A phenylalanine on a helix of the target, the LpdD-like chaperone-like domain-containing protein from Eubacteriales, was the most distinctive residue of this site. It lay beside a leucine and an isoleucine in a nonpolar patch edged with charged side chains. The starting design was a helical minibinder of 93 residues. All structures and binding effects described here were computed, not measured.

Target sequence: MITTTYGKDKYMIVIDALVTEQKGITLRITGGDSPHVGAVALAVPSLNAATGEKTCDVSLLTGPGHKDRFLAEKAADMICRQTGELVSATAGVHIDNATGSDLKVLIDNTVKAAELFLEKYLR

Starting binder: VKEFMRALRRALRLIRAGSPETMDALSALFWELYNMDEAGMGPEVMKEIVRNMSEDLKEAIREVADYAERAAKEEPDNAALGYIVDFLREALQ

Here is the predicted structure of the unmutated complex.
């Protein structure tokens, strides 16, 4: 299991990644003052039929509080595109009275933690 | 910018239709605004671009911002709506 962390205090993001030997990557994205599971994303490698280029199709299941979907979606999409693997991601990050600015910081930190994972995974 | 305008027009069309897909369109718009912001085209830069847009496009931005603001009041924990409102309102100034 590979664990990466980015950010400080209430904006700290932790990604726990379980890499299966033959099929796919499972991510758990947590942070904030009350970590939980608020959204689930599945990113599936795909081929754009019109261009022949590889892409990823992302599906989401969300609970209450829609901000977790953006974190799960972003990490799953990034890692799927860079690895060609099926990626399952759960996200649960809580900040009381989260603003749009808070969401942007959480996404930025999720991206950076995912980049740290990719550096370790793609070595 | 083209991706922003496409997402904006889709959101507006769905808003006017009262579509259940409106929130998905607003999520897509959020990503386009986030991506522009990350590329250095934040609301301050977009203000100059919006100033030169047609009145039809400026009205589309206002209408989407108005909807997102009402939706944010219904779902105050949906921080993406707040981000959209703040971005679009500043770009219109």

The binder met the site with helices 2 and 5. Its S27, F30, W31 and A80 surrounded the target's F70, while its Y34, D37, E38 and Y83 gathered around the target's K104.

Step 1 made three swaps in the binder: D24E, Y34N and E75L. On helix 2, D24 had grazed target R69, and Y34 had rested against target K104 and I107 while hydrogen bonding to D108. The loop residue E75 had no lasting contact. With these swaps applied, predicted binding was greatly reduced, and the starting design stayed. The variant could not be placed reliably on the target. Asparagine was probably too short to replace the tyrosine's packing and hydrogen bond, though its effect was not isolated.

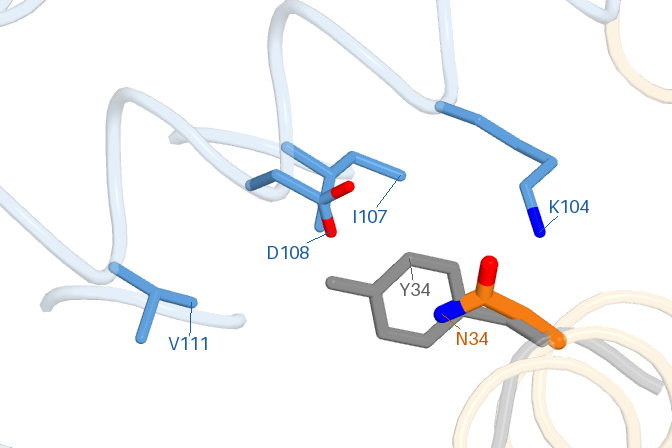
Y34N is shown with target K104, I107, D108 and V111, with the old side chain gray, the new one orange and the target's residues blue. These views use one predicted model apiece and draw its polar contacts as dashes; the text goes by what most predictions agree on, which may be fewer bonds.

Step 2 tried R51K on binder helix 3, where the arginine had made no regular contact with the target. Per the prediction, the swap appeared to be neutral, and it was not kept. The lysine also stayed clear of the interface, so exchanging one positive side chain for another probably changed little for the target.

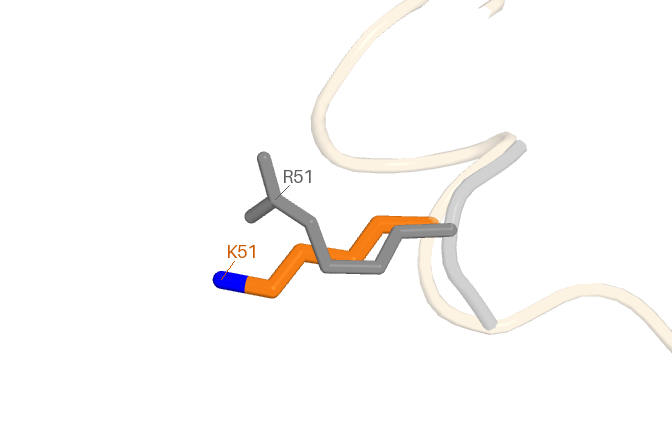
R51K is shown with no target residue near enough to draw.

Step 3 combined F30Y, Y34F and Y83F. Binder F30, on helix 2, had lain against target F70, L103 and I107. Binder Y34 had met target K104, I107 and D108, and Y83, on helix 5, had covered target G100 and K104. The computed consequence was that binding worsened sharply, and the swaps were dropped. No dependable binding arrangement emerged. Every ring was retained and only hydroxyl groups were added or removed, which suggested that aromatic character alone was not enough at one or more of these positions.

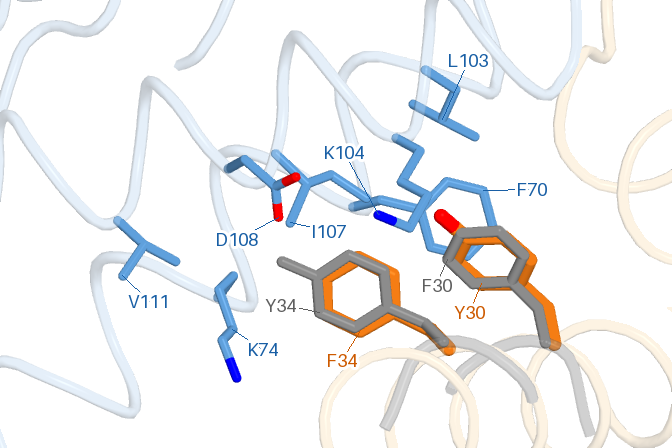
Y34F and F30Y are shown among target residues including F70, L103, I107 and D108.

Step 4 made the swap W31K on helix 2. The tryptophan had spread across target F70, E73, K74 and I107 and formed a hydrogen bond to E73. With lysine swapped in, the design ended up a much weaker binder in the model and was set aside. The lysine still touched target F70 and E73 and formed a salt bridge with E73, but it no longer reached K74 or I107. A flexible charge pair apparently could not make up for the broad surface of the indole ring.

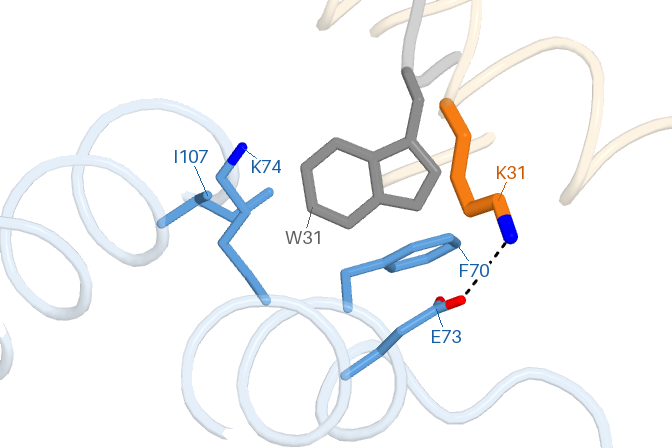
W31K is shown with target F70, E73, K74 and I107.

Step 5 brought together F30A, Y34F and E38L on helix 2. F30 had covered the target's nonpolar patch, and Y34 had hydrogen bonded to target D108. E38 had formed a salt bridge with target K104 while sitting near the like charge of D108. Taken as a whole, the variant was predicted to bind far less tightly than the best design so far, and it was discarded. Its position on the target was uncertain. Losing the F30 ring and the Y34 hydroxyl was a plausible cause, but the swaps could not be judged separately.

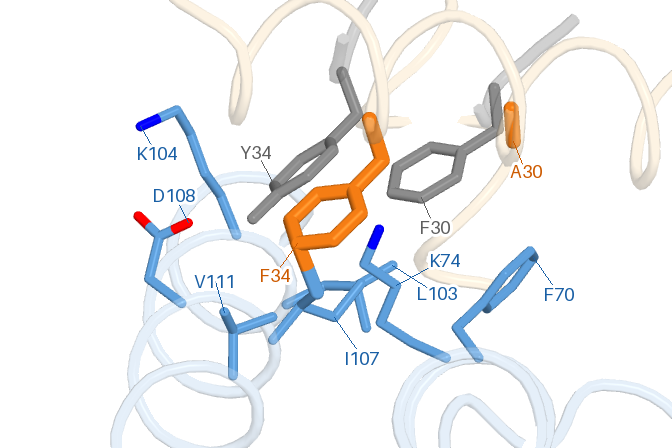
Y34F and F30A are shown with target residues including F70, L103, K104, I107 and D108.

Step 6 introduced Y34H, A79Q and Y83I. The binder's two tyrosines had both leaned on target K104, and A79, on helix 5, had nestled against target A98, T99 and L103. With these applied, modelled binding was heavily reduced, and none was carried forward. The model settled on no trustworthy complex. Glutamine may have crowded the target loop beside the alanine, while the smaller replacements for the tyrosines may have left surface uncovered.

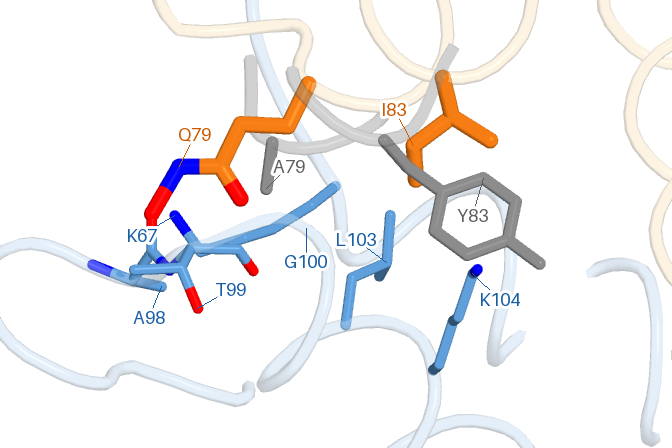
A79Q and Y83I are shown near target residues including A98, T99, G100, L103 and K104.

Step 7 tested F30I by itself, replacing the ring that had touched target F70, L103 and I107. Per the calculation, the swap appeared to compromise binding, so phenylalanine stayed. The isoleucine reached only target F70. Elsewhere, binder A79 lost its contact with target L103, and binder Y83 lost its contact with target K104. A shorter, branched side chain seemed unable to span the patch despite being nonpolar, and it may have altered how helix 5 was seated.

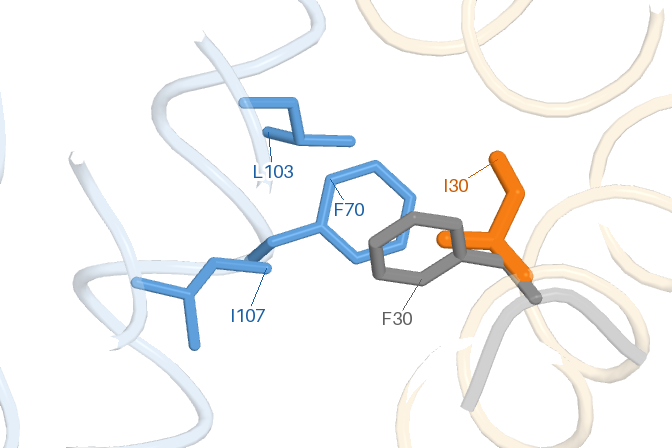
F30I is shown with target F70, L103 and I107.

Step 8 made the single swap Y83L, where the tyrosine had lain over target G100 and K104. Here the predicted consequence was that binding worsened, and the swap was left behind. Leucine kept the contact with target G100 but not with K104. Glycine leaves the helix backbone exposed, and a long, flat ring probably covered that spot and the nearby lysine better than leucine could.

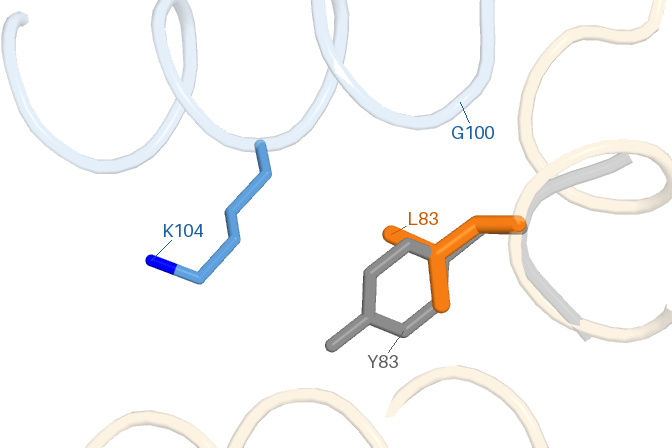
Y83L is shown with target G100 and K104.

Step 9 combined F30V, E38Y and N78Y. F30 had spanned the target's nonpolar patch, E38 had paired with target K104, and N78, in a binder loop, had no persistent contact. With all three swapped in, the design ended up a far weaker predicted binder and was not kept. No reliable placement was found. Valine is branched like isoleucine and smaller still, so it may have shared that residue's lack of reach, although either new tyrosine could have contributed.

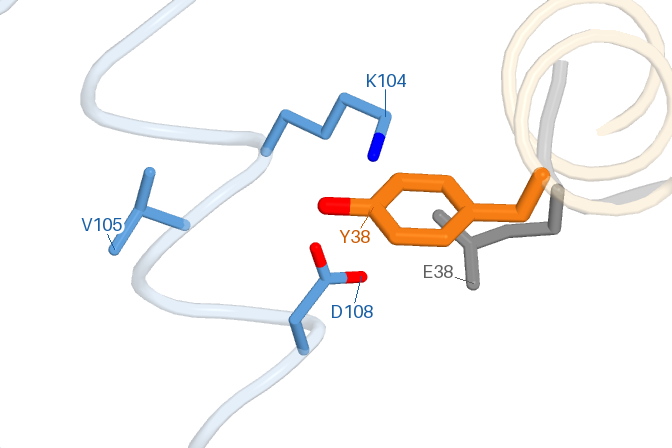
E38Y is shown near target K104, V105 and D108, with the variant overlaid on the earlier design's pose.

Step 10 tried D24F, A79K and A80R. D24 had brushed target R69, A79 had fitted against target A98, T99 and L103, and its helix 5 neighbor A80 had touched target F70. Taken together, the swaps were expected to leave binding much looser than in the best design so far, and they were rejected. The bound arrangement was unresolved. Long, charged side chains probably fitted poorly where methyl groups had met a largely nonpolar surface, though a role for D24F could not be excluded.

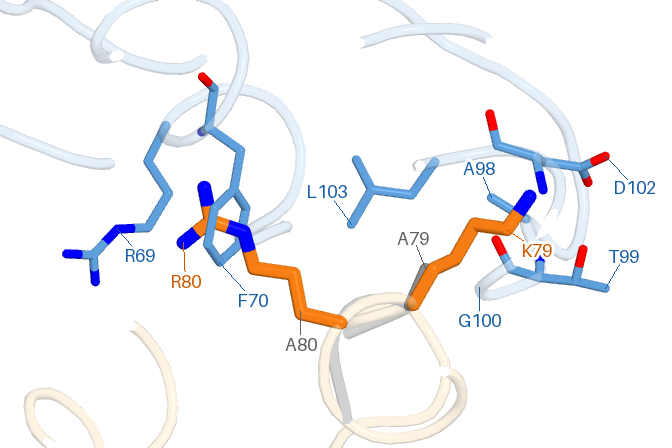
A79K and A80R are overlaid on the earlier design's pose, near target residues including F70, A98, T99 and L103.

Step 11 made the swap E38T. The glutamate had been salt bridged to target K104 and close to the negative charge of target D108. With E38T applied, predicted binding was enhanced, and this variant became the best design so far. The threonine made only glancing contact with either residue. Relief from repulsion by D108 may have outweighed the lost salt bridge, since exposed charge pairs often contribute little in water.

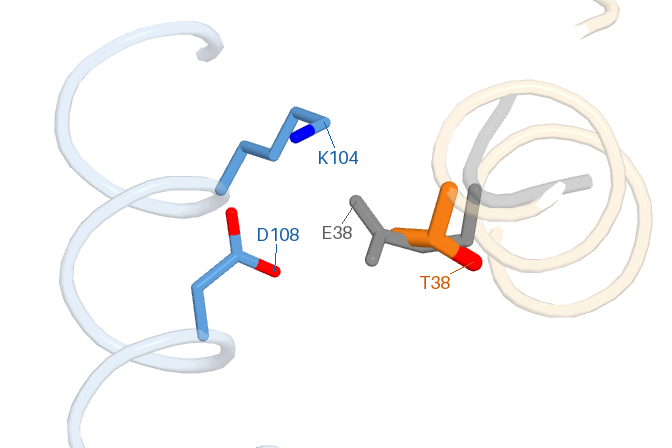
E38T is shown with target K104 and D108.

Step 12 added F30L, A79S and Y83R to the design carrying T38. F30 and A79 had both touched target L103, among other residues, and Y83 had rested on target G100 and K104. Per the model, the combination appeared to compromise binding severely, and it was dropped. The variant found no convincing position on the target. Leucine may have underfilled the patch, serine put a polar group beside it, and arginine may have been repelled by target K104, but these possibilities were not separated.

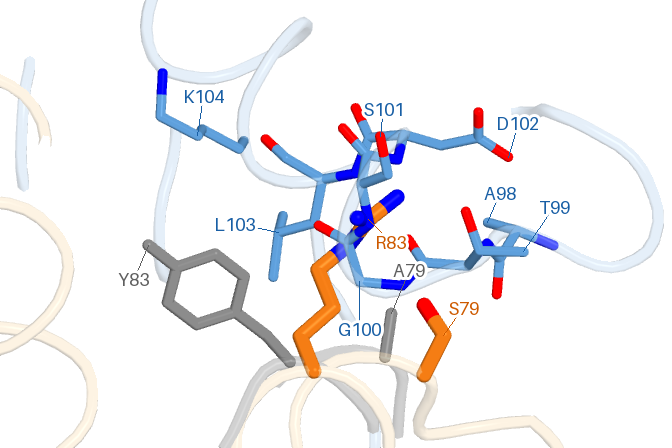
A79S and Y83R are overlaid on the earlier design's pose, beside the target stretch from A98 to K104.

Step 13 tried L14K on binder helix 1, where the leucine had no sustained contact with the target. The computed result was that binding held about level, and the best design so far was unchanged. The lysine did not engage the target either, which probably explained why so large a change in chemistry had so little effect.

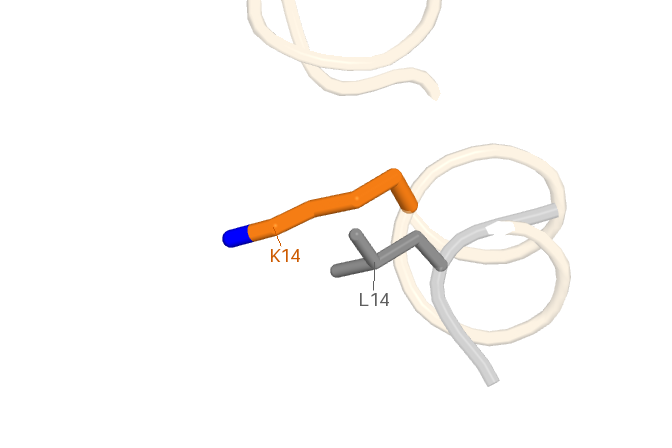
L14K is shown with no target residue close enough to appear.

Step 14 tested F30Y alone, adding a hydroxyl to the ring that had sat against target F70, L103 and I107. With tyrosine swapped in, the design ended up a much weaker binder by prediction, and F30 was retained. The tyrosine touched the same residues, although binder Y83 lost its contact with target K104. The contacts alone did not explain so large a drop. One likely cost was burying a polar hydroxyl among nonpolar side chains, which could also have contributed in step 3.

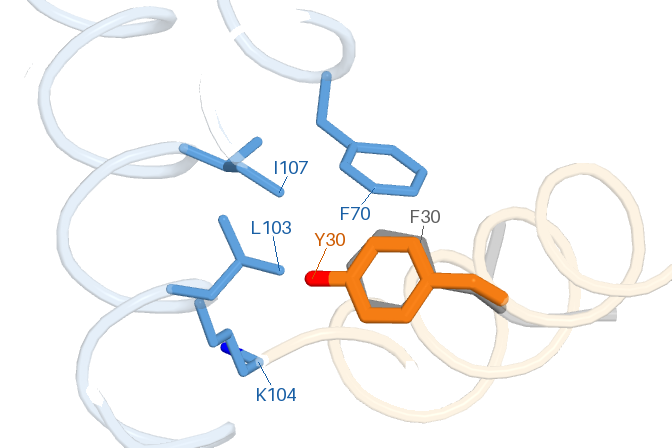
F30Y is shown with target F70, L103, K104 and I107.

Step 15 combined W31Y, Y34R and Y83E. W31 had covered target F70, E73, K74 and I107, Y34 had met target K104, I107 and D108, and Y83 had lain on target G100 and K104. Taken as a set, the swaps gave a variant expected to bind far less tightly than the best design so far, and it was discarded. Its contacts could not be assigned with confidence. Shrinking one ring and replacing two others with charged chains probably removed much of the packing surface.

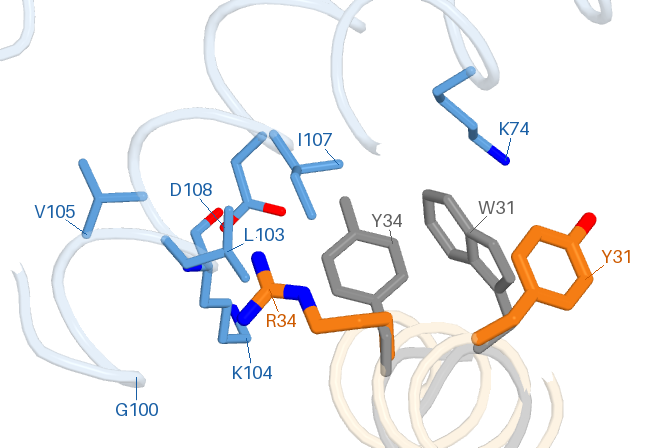
W31Y and Y34R are overlaid on the earlier design's pose, with target residues including K74, K104, I107 and D108.

Step 16 introduced Y34F, A80N and Y83A. Y34 had hydrogen bonded to target D108, A80 had abutted target F70, and Y83 had covered target G100 and K104. With these applied, computed binding fell steeply, and none was kept. The model gave no clear binding geometry. The missing hydroxyl, a larger polar group beside target F70 and the loss of the Y83 ring could each have played a part.

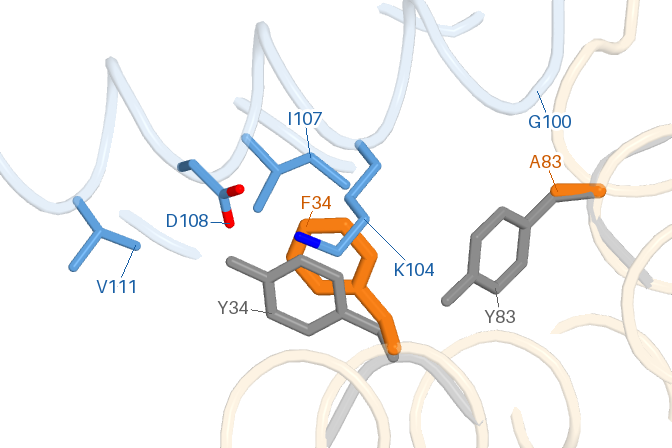
Y34F and Y83A are overlaid on the earlier design's pose, with target G100, K104, I107, D108 and V111.

Step 17 made the single swap A80E, where the alanine's methyl group had pressed against target F70. Per the prediction, it appeared to weaken binding greatly, so alanine stayed. The glutamate still touched F70, so the loss of that contact was not the explanation. More likely, a bulkier, charged group was costly to hold against an aromatic ring, where it would be partly stripped of water.

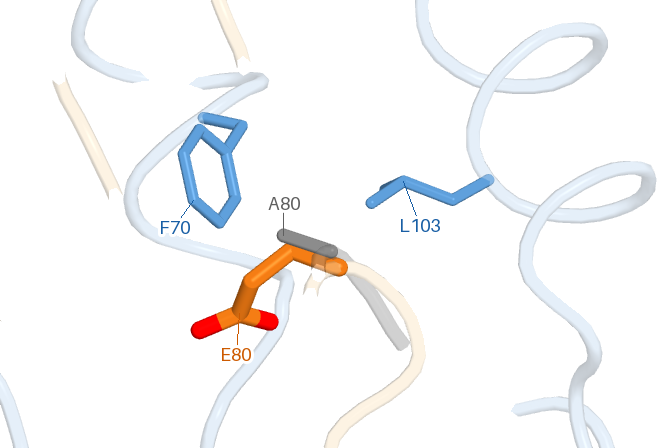
A80E is shown with target F70 and L103.

Step 18 combined V1G, D37E and K58R. D37, on helix 2, had touched target K104, while V1 at the binder's amino terminus and K58 on helix 4 had no stable target contact. The predicted consequence was that binding improved, and all three swaps were carried forward. E37 still lay against K104, and G1 and R58 remained out of contact. The longer glutamate may have suited the lysine better, but the contacts showed no gain, and no single swap could be credited.

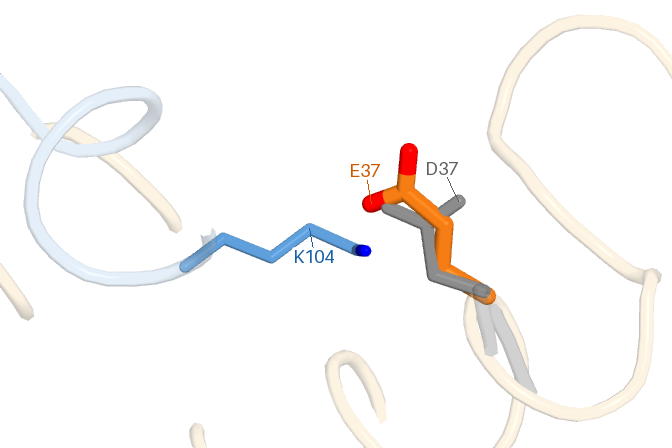
D37E is shown with target K104.

The best design overall carried V1G, D37E, E38T and K58R. It was predicted to bind better than the starting design, and its interface was modelled with confidence.

Final binder: GKEFMRALRRALRLIRAGSPETMDALSALFWELYNMETAGMGPEVMKEIVRNMSEDLREAIREVADYAERAAKEEPDNAALGYIVDFLREALQ

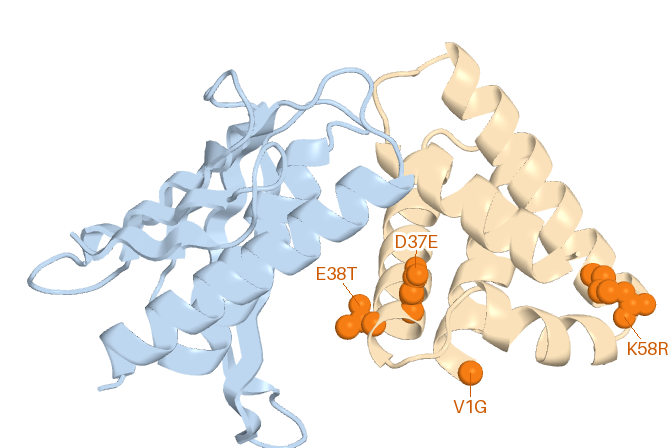
The whole final complex is shown with the target pale blue, the binder pale orange and the side chains that differ from the start as orange spheres.

The predictions favored a binder that covered the target's F70, L103 and I107 with large rings from helix 2. Binder position 30 did best as phenylalanine, with reach that isoleucine lacked and without the hydroxyl of tyrosine. Position 31 favored tryptophan over lysine, pairing broad packing with a hydrogen bond to target E73. On helix 5, position 83 favored tyrosine over leucine for spanning target G100 and K104, and position 80 favored small, nonpolar alanine over glutamate beside target F70. Binder Y34, with its hydrogen bond to target D108, and the compact A79 also looked worth keeping, although both were changed only alongside other residues. Binder S27 touched target F70 but was never varied.

At the charged rim, the predictions favored neutral threonine over glutamate at binder position 38, near target D108, and accommodated either acidic residue at position 37, against target K104. The changes they argued against were shrinking the interface rings, placing polar or charged groups on the nonpolar patch, and seeking a salt bridge at the expense of packing or beside a like charge.